Substitutions in a nanobody designed against a Penicillium SnoaL-like protein

The target is a SnoaL-like domain-containing protein from Penicillium, possibly represented here by a single domain. The site combines helix, strand and loop residues, with exposed hydrophobic side chains beside charged ones and a glycine-rich stretch near the C terminus.

Target sequence: MADAAMAAYDRTMALPAVLTPALDTREAIADALHRFMLGMDTNDAELFDSAFTEDVKWDLFGRQMNSLKEVHTECFDKTIIHLDTTHYVTSVRINVAESGTEASLSCLYNAKHYRLGTGIDPKAPWFWTGGTYYLDIVKVESEGLWKIKFYKMRKMWIEGDFEVMGHGPKKD

Starting nanobody: DVQLQASGGGSVQAGGSLRLSCVASQNVRSFVLMGWYRQVPGSQRERVALIFFDLTDLAGSVEGRFTISRDNAKNSIYLQMNNLKPEDSAVYYCRAYSEEDYWGQGTQVTVSS

A model of the two together, with the target as the first chain:
């Protein structure tokens, strides 16, 4: 079945959450952000989940979610998996706490959104937004990963068609 | 199960104003997108105004005349329609989207010249 073949193909293209050889500290901290971005853009729930603590708090442009479970029910399941997206992050700055097990990260982002399955059509409607991310990140020794415990997005600009976010009205 | 109740339609002379209301049966902050659409018999529903978080977008034909807003305490969105024209006459439907589309029953707006 075509869906099973696509699932197998997608698995062979994905890198694991724990990379080898071990990343240097700042690289490992930044990798939490990269697992977050790629998890969203490739609809990879396992990679997405690896980026967060179970009790992560999201402040998504004033909309608050207070656990990874809530992020799934209110954002990943409702929005992310229904879009073709790419998220670009730049100007990454990382400050590591004296403990060596906590860090903060700030960056710029921009993200372009299309309705799922339409992203390679040059005439498809799109929605585009940019701003800043702020992350608090902790080292989870038992898993060998740094994970985001707090994520804040501040949207600075938008362009395009909001209807992309809602899949548009049903046609009858 | 989500219910949307639209109200505030009526008849008005050209140049007049109306305010449409849409009350949701659940917290309006839980929707990804809400908005207003309108339909003239024999045509497809057309977008009038959308609200996404605190951001709003208006169709070009109503820009500068209509405003969309949200009141979280009343679980409502509103469409303030000023300087109405005969071509604004239609049934106005409110929409909410979260994983599925939900539509209100509509409210008639009639603008006479």
């Amino acid at each position: 079945m075509a869906d099973a073949a696509m699932a197998a193909y997608d698995r062979t293209m994905a890198l694991p959450a724990v990379l080898t050889p071990a990343l240097d500290t700042r690289e490992a901290i930044a990798d939490a952000l990269h697992r977050f971005m790629l998890g969203m853009d490739t609809n990879d729930a396992e990679l997405f989940d690896s980026a967060f603590t179970e009790d992560v708090k999201w402040d998504l442009f004033g909309r608050q979610m207070n656990s990874l479970k809530e992020v799934h029910t209110e954002c990943f399941d409702k929005t992310i998996i229904h879009l073709d997206t790419t998220h670009y992050v730049t100007s990454v700055r990382i400050n590591v706490a004296e403990s060596g097990t906590e860090a903060s990260l700030s960056c710029l982002y921009n993200a372009k959104h299309y309705r799922l399955g339409t992203g390679i059509d040059p005439k498809a409607p799109w929605f585009w937004t940019g701003g800043t991310y702020y992350l608090d990140i902790v080292k989870v020794e038992s898993e060998g990963l740094w994970k985001i415990k707090f994520y804040k997005m501040r949207k600075m600009w938008i362009e395009g068609d909001f209807e992309v976010m809602g899949h548009g009205p049903k046609k009858d | 199960d989500v219910q949307l109740q639209a109200s505030g339609g009526g008849s008005v002379q050209a140049g007049g104003s109306l305010r449409l209301s849409c009350v949701a049966s659940q917290n309006v902050r839980s929707f990804v997108l809400m908005g207003w659409y309108r339909q003239v018999p024999g045509s497809q529903r057309e977008r009038v105004a959308l609200i996404f978080f605190d951001l709003t977008d208006l169709a070009g034909s109503v820009e500068g005349r209509f405003t969309i807003s949200r009141d979280n305490a009343k679980n409502s969105i509103y469409l303030q329609m000023n300087n109405l024209k005969p071509e604004d006459s239609a049934v106005y439907y409110c929409r909410a989207y979260s994983e599925e589309d939900y539509w209100g029953q509509g409210t008639q707006v009639t603008v006479s010249s």

Numbering runs sequentially along each chain and follows no antibody scheme. All structures and all gains or losses in binding are computed predictions, and none has been checked by experiment. Each candidate is built on the running best, initially the starting nanobody, and compared with it. Substituted residues always belong to the binder, and the partners they contact belong to the target.

The first candidate has glutamine in place of Leu55, tyrosine in place of Asp57 and threonine in place of Asp101. In CDR2, Leu55 lies against target Phe61, Lys155, Ile158 and Phe162, and Asp57 against Phe162; in CDR3, Asp101 only grazes the C-terminal stretch. The candidate is far inferior by the score and yields no reliable pose. A polar amide plausibly suits the largely hydrophobic surroundings of position 55 poorly.

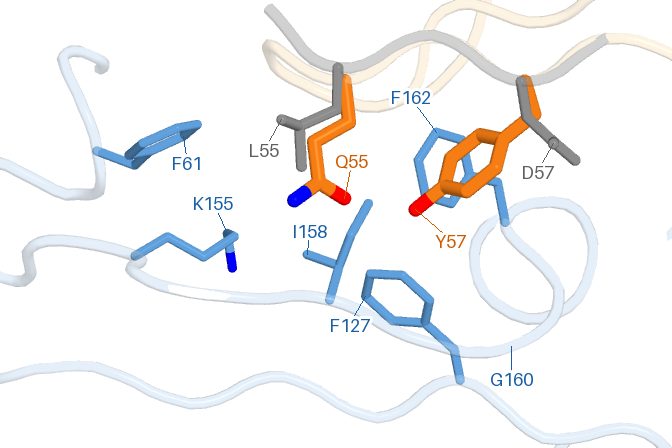
Glutamine 55 and tyrosine 57, laid onto the earlier pose near target Phe61, Ile158 and Phe162, with old side chains gray, new ones orange and target residues blue. Here and below, any dashes link polar atoms that lie close in one sampled model; some don't hold up in repeat predictions, and the text doesn't count them.

The second has serine in place of Leu55, isoleucine in place of Thr56 and aspartate in place of Glu99. Besides the leucine's contacts, Thr56 brushes target Phe162 and Glu99 rests on Lys78. By the score it is again greatly inferior, and its placement is uncertain. Both candidates so far remove hydrophobic bulk from position 55, which suggests a common cause.

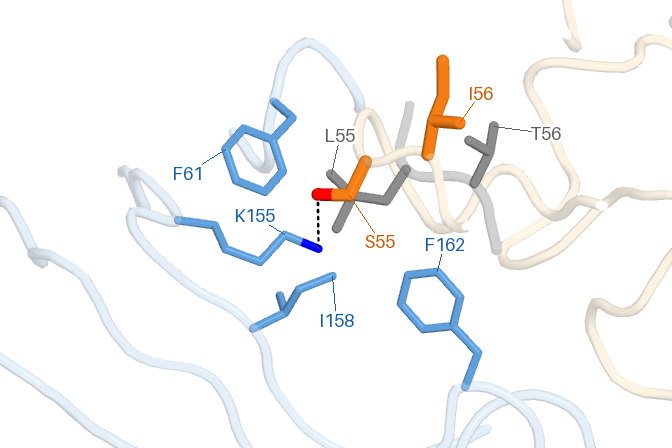
Serine 55 and isoleucine 56 with target Phe61, Lys155, Ile158 and Phe162.

Next come tyrosine in place of Arg29 and glutamine in place of both Tyr97 and Glu99. Arg29, in CDR1, hydrogen-bonds to the backbone of target Gly62; Tyr97 covers Gly166 and His167, bonding to the latter; Glu99 meets Lys78. The result is about equivalent by the score and is not adopted. In a shifted pose, Tyr29 has no stable partner, Gln97 retains only Gly166, and Gln99 bonds to His82. New contacts, including binder Phe31 against target Glu74 and Cys75, may offset the losses.

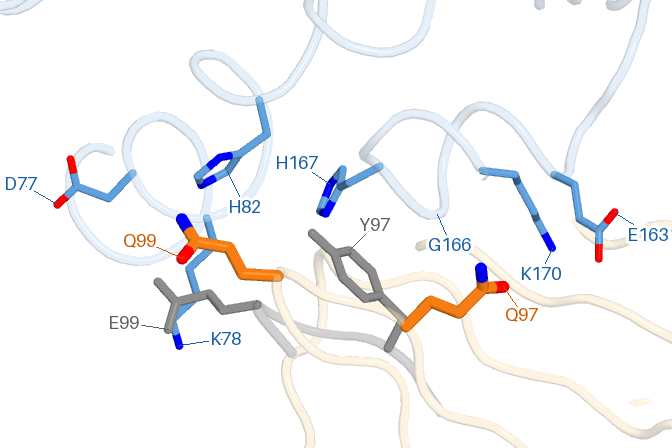
Glutamines 97 and 99 with target Lys78, His82, Gly166 and His167.

Candidate 4 carries asparagine in place of Leu50, aspartate in place of Phe52 and valine in place of Arg95. Leu50 touches target Phe162 and Glu163, while Phe52 sits against Phe127, Phe162 and Met165. Arg95 forms a salt bridge with Glu163 and bonds to the backbone of Gly166 and Gly168. This combination proves far inferior by the score, with no dependable complex. Losing either the hydrophobic cover or the charge pair could account for that.

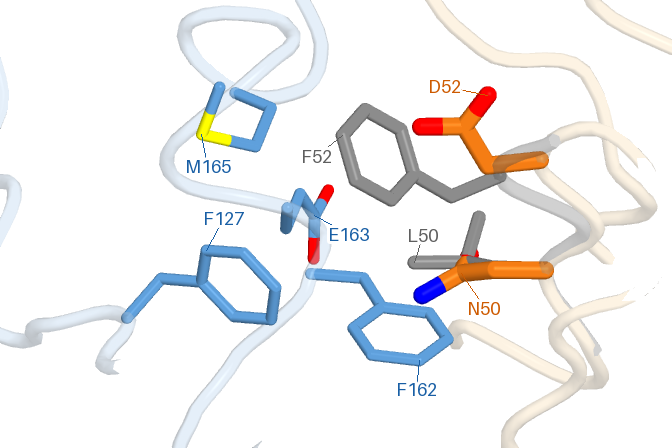
Aspartate 52 and asparagine 50, overlaid on the earlier pose beside target Phe127, Phe162, Glu163 and Met165.

Candidate 5 puts glutamine in place of Asp57, which leans on target Phe162, and aspartate in place of Ser98, which hydrogen-bonds to Lys78. It is superior by the score and becomes the running best. Gln57 keeps its packing and adds hydrogen bonds to the backbone of Gly160 and Phe162. Asp98 lies against Lys78, and binder Arg95 lets go of Gly168. The longer, neutral amide probably reaches backbone groups that aspartate cannot, although neither substitution is tested alone.

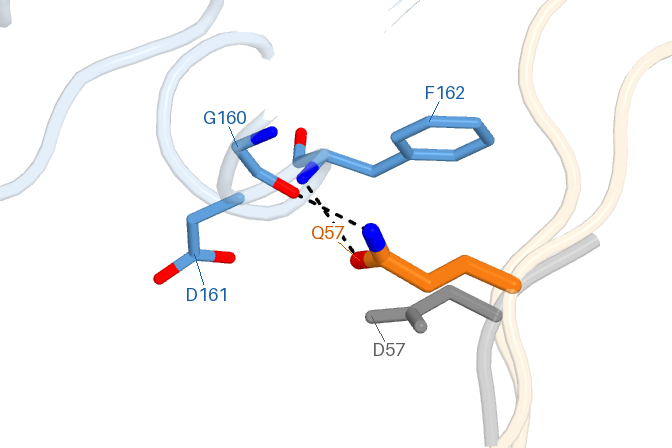
Glutamine in place of Asp57, with target Gly160, Asp161 and Phe162.

Candidate 6 has phenylalanine in place of both Ser30 and Tyr97, and leucine in place of Glu99. The Ser30 backbone bonds to target Lys78, Tyr97 spans Gly166 to Gly168, and Glu99 adjoins Lys78. The score marks it as inferior, and no trustworthy pose emerges. Three more hydrophobic side chains may be ill suited to this polar edge of the site.

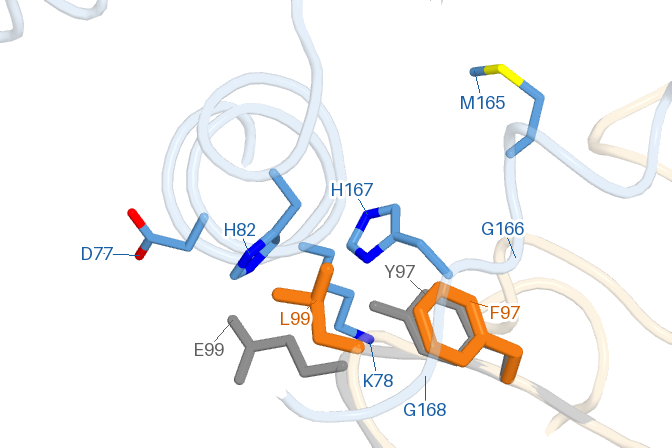
Phenylalanine 97 and leucine 99, superimposed on the earlier pose near target Lys78, Gly166, His167 and Gly168.

In candidate 7, leucine in place of Phe52 accompanies histidine in place of Gln57. The phenylalanine contacts target Phe127, Phe162 and Met165, and the glutamine holds the Gly160 and Phe162 backbone. The pair is inferior by the score and cannot be placed with confidence. A rigid imidazole may fail to reproduce the amide's bonds, but this comparison cannot separate the substitutions.

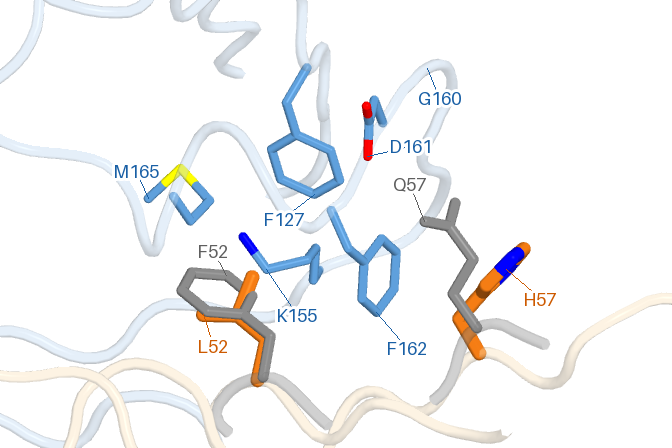
Leucine 52 and histidine 57 with target Phe127, Gly160, Phe162 and Met165.

Candidate 8 introduces tyrosine in place of both Leu33, which touches target Phe162 and Gly166, and Phe53, which touches Leu60 and Arg63. It too is inferior by the score. Tyr33 keeps Gly166 but trades Phe162 for Glu163, and Tyr53 contacts Phe61 instead of its former partners. The larger ring at position 33 may fit less well than leucine.

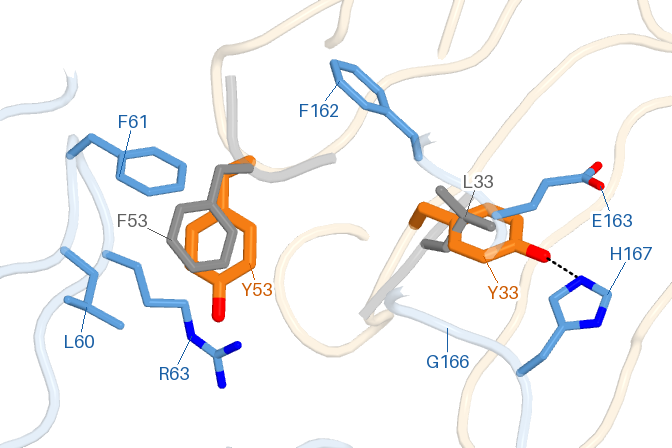
Tyrosines 33 and 53 with target Phe61, Arg63, Phe162, Glu163 and Gly166.

Candidate 9 combines threonine in place of Leu33, the neighbour of target Phe162 and Gly166, with phenylalanine in place of Tyr97, which lies along Gly166 to Gly168. By the score, the outcome is inferior. Thr33 scarcely reaches the target, Phe97 moves to Glu163, and binder Leu50 loses that residue. Threonine is probably too short, and the tyrosine hydroxyl may help position its ring.

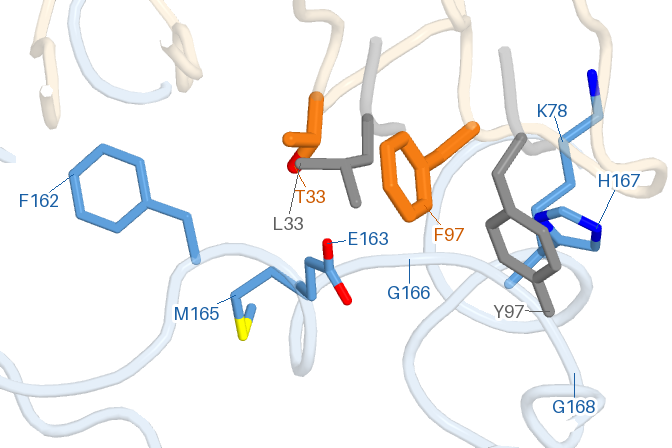
Phenylalanine 97 and threonine 33 with target Phe162, Glu163, Gly166 and His167.

Candidate 10 places leucine in place of Phe52, against target Phe127, Phe162 and Met165, and glycine in place of Glu99, beside Lys78. Superior by the score, it takes over as the running best. Leu52 preserves all three contacts, while Gly99 makes almost none. Binder Val32 gains target Thr79, and binder Phe53 loses Leu60. These contacts do not clearly explain the gain, but position 52 evidently needs no aromatic ring, which points to histidine as the likelier problem in candidate 7.

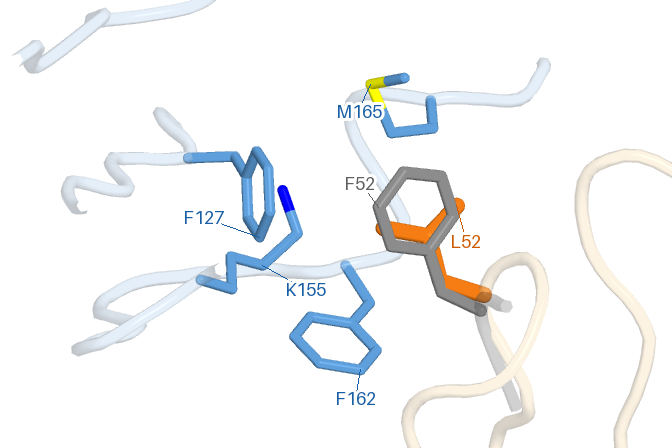
Leucine in place of Phe52, with target Phe127, Lys155, Phe162 and Met165.

Candidate 11 has methionine in place of Leu50, aspartate in place of Phe53 and lysine in place of Gln57. The original residues respectively contact target Phe162 and Glu163, Arg63, and the Gly160 and Phe162 backbone. The design is inferior by the score. Met50 keeps the same partners, and two salt bridges appear, Asp53 with Lys155 and Lys57 with Asp161. These apparently do not repay the lost backbone bonds and the separation of binder Leu52 from target Phe127.

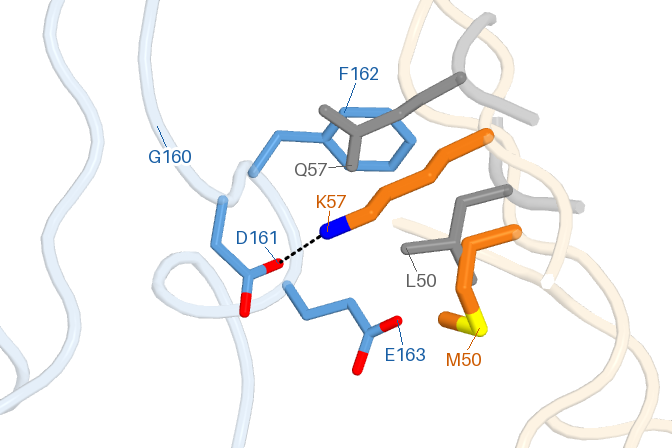
Lysine 57 and methionine 50 with target Gly160, Asp161, Phe162 and Glu163.

Candidate 12 brings lysine in place of both Arg29 and Glu100, which have little or no target contact, and tyrosine in place of Leu50, next to Phe162 and Glu163. The score rates it inferior. Neither lysine finds a firm partner. Tyr50 adds a hydrogen bond to Glu163, but binder Arg47 loses its salt bridge there, so the ring may simply displace a useful interaction.

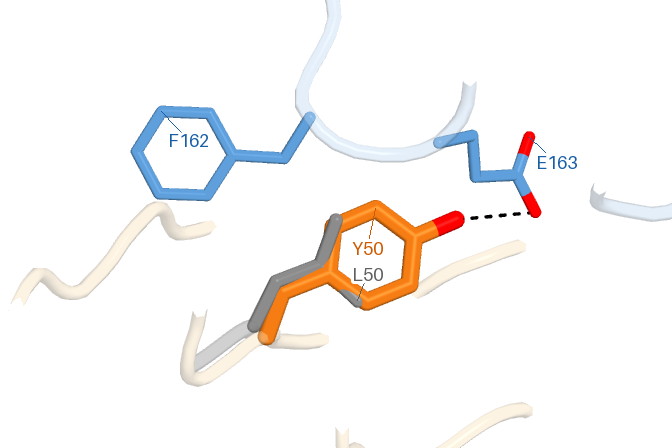
Tyrosine in place of Leu50, with target Phe162 and Glu163.

Candidate 13 has leucine in place of Val32, glutamate in place of Leu50 and tyrosine in place of Leu55. Val32 rests on target Lys78 and Thr79, Leu50 on Phe162 and Glu163, and Leu55 on Lys155, Ile158 and Phe162. It is inferior to the running best by the score. Leu32 shifts to Met165, and Tyr55 bonds to the Lys155 backbone but leaves Phe162. Glu50 sets a negative charge beside Glu163, which loses its packing with binder Tyr37 and its bridge to binder Arg47, making repulsion a likely contributor.

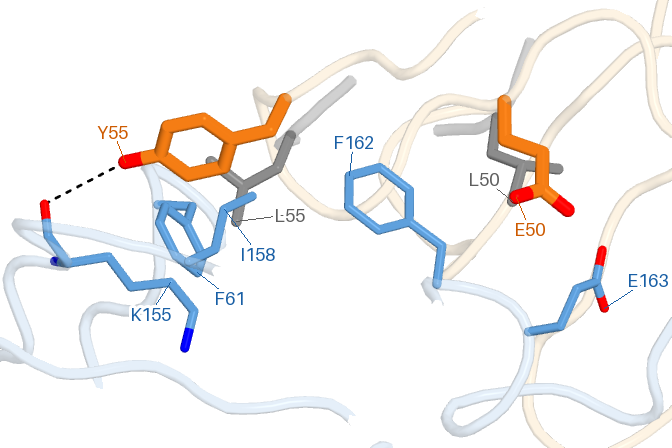
Tyrosine 55 and glutamate 50 with target Lys155, Ile158, Phe162 and Glu163.

Candidate 14 carries tyrosine in place of Phe53, methionine in place of Leu55 and glutamine in place of Asp101. Phe53 meets target Arg63, Leu55 meets Lys155, Ile158 and Phe162, and Asp101 skims His167 and Gly168. This set is superior by the score and is carried forward. Tyr53 and Met55 each add Phe61 to the existing contacts. Gln101 bonds to the Gly168 backbone, its own main chain pairs with Pro169 and Lys171, and binder Glu100 gains a salt bridge to Lys171. Fuller packing and an anchored target tail may both contribute.

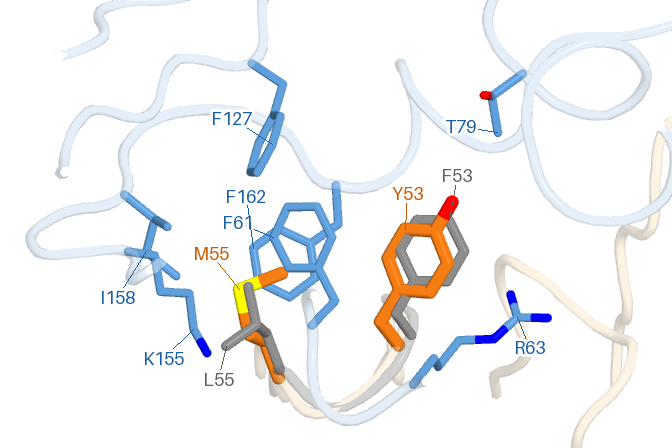
Methionine 55 and tyrosine 53 with target Phe61, Arg63, Lys155, Ile158 and Phe162.

Candidate 15 has aspartate in place of Leu52, isoleucine in place of Thr56 and leucine in place of Gln101. Leu52 abuts target Phe127, Phe162 and Met165, Thr56 lightly touches Phe162, and Gln101 secures the tail. By the score it is inferior by a wide margin, and no pose is convincing. As in candidate 4, a carboxylate among hydrophobic residues is probably costly; leucine also lacks the amide of Gln101.

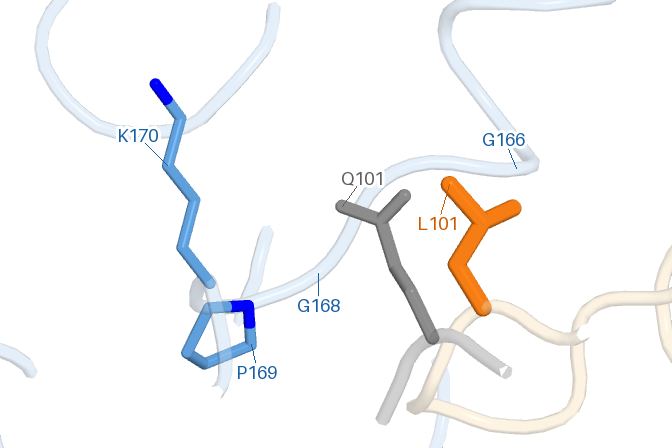
Leucine in place of Gln101, with target Gly166, Gly168, Pro169 and Lys170.

Candidate 16 puts glutamate in place of both Gln101, bonded to target Gly168, Pro169 and Lys171, and Tyr102, which lies against Lys171. The change is inferior by the score. Glu101 merely brushes His167, Glu102 has no lasting contact, and binder Ser30 and Val32 detach from target Lys78. Despite its lysines, the tail seems to favor hydrogen bonding and packing over added negative charge.

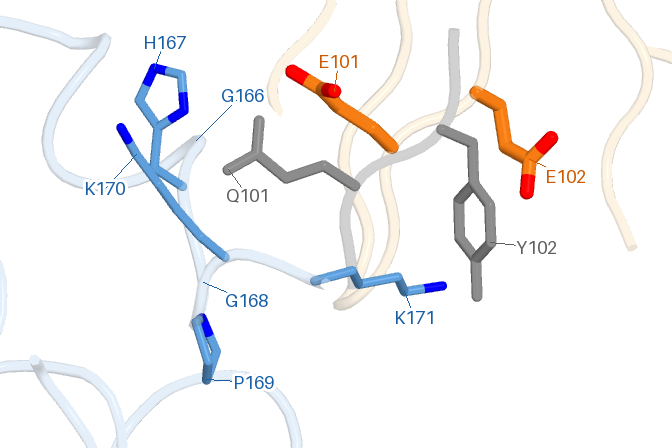
Glutamates 101 and 102 with target His167, Gly168, Pro169 and Lys171.

Candidate 17 combines arginine in place of Leu33, serine in place of Asp54 and isoleucine in place of Tyr97. Leu33 touches target Gly166. Asp54 packs against Phe61, bonds to the Gly62 backbone and bridges to Lys155. Tyr97 covers Gly166 to Gly168 and bonds to the Lys78 and His167 backbone. The candidate is far inferior by the score, without a credible pose. Removing two well-connected residues while enlarging a third may be too disruptive.

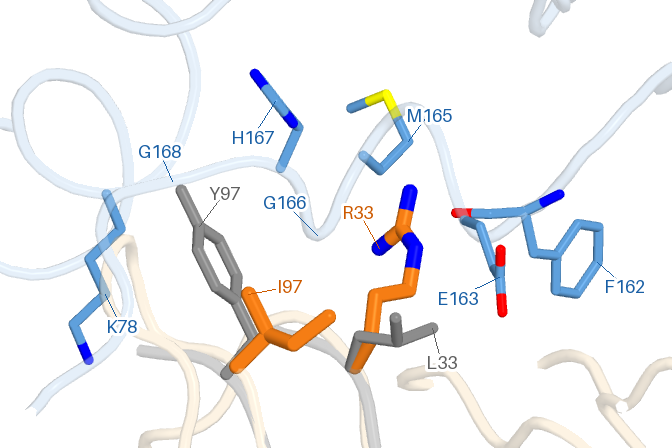
Isoleucine 97 and arginine 33, laid onto the earlier pose near target Lys78, Gly166, His167 and Gly168.

Candidate 18 has leucine in place of Met55, which contacts target Phe61, Lys155, Ile158 and Phe162, and glutamate in place of Gln57, which bonds to the Gly160 and Phe162 backbone. It emerges as inferior by the score. Leu55 keeps all four partners, whereas Glu57 loses its hydrogen bonds. The likelier cause is therefore the carboxylate, which cannot donate to a backbone carbonyl as an amide can.

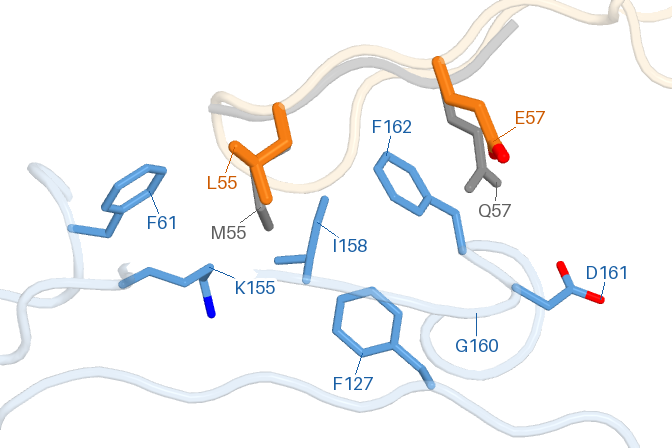
Leucine 55 and glutamate 57 with target Phe61, Ile158, Gly160 and Phe162.

The overall best is candidate 14, far superior to the starting nanobody by the score, with moderate confidence in its modelled interface. It accumulates Gln57 and Asp98, then Leu52 and Gly99, then Tyr53, Met55 and Gln101.

Final nanobody: DVQLQASGGGSVQAGGSLRLSCVASQNVRSFVLMGWYRQVPGSQRERVALILYDMTQLAGSVEGRFTISRDNAKNSIYLQMNNLKPEDSAVYYCRAYDGEQYWGQGTQVTVSS

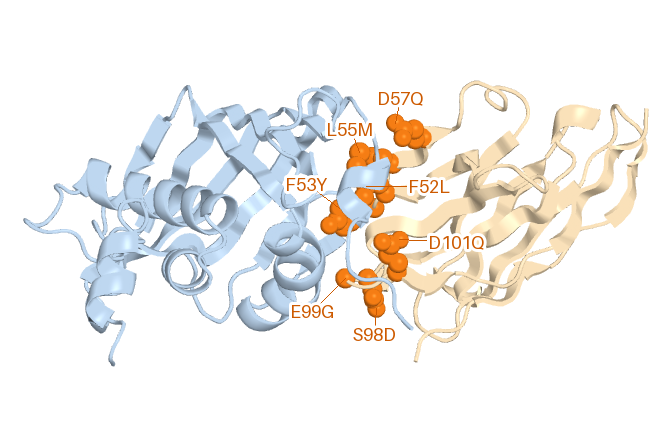
The final complex, with the target pale blue, the binder pale orange and side chains that differ from the start as orange spheres.

For this target, the predictions favor a hydrophobic CDR2 face around target Phe162 and its neighbours: leucine at binder position 50, leucine or phenylalanine at 52, and methionine or leucine at 55, with an aromatic residue at 53 near target Phe61 and Arg63. They favor neutral glutamines at 57 and 101 to engage exposed target backbone, and retention of Leu33 and Tyr97 against the stretch beginning at target Gly166. Complementary charges surround this core, with binder Arg95 on target Glu163, Arg47 on Asp161, Asp54 on Lys155 and Glu100 on Lys171.

The predictions disfavor polar side chains at binder positions 52 and 55, an acid at 50 beside target Glu163, and charged replacements for either glutamine. A new salt bridge appears to be a poor trade for backbone hydrogen bonds or hydrophobic contact. Because every candidate combines substitutions, these preferences for individual positions remain inferences.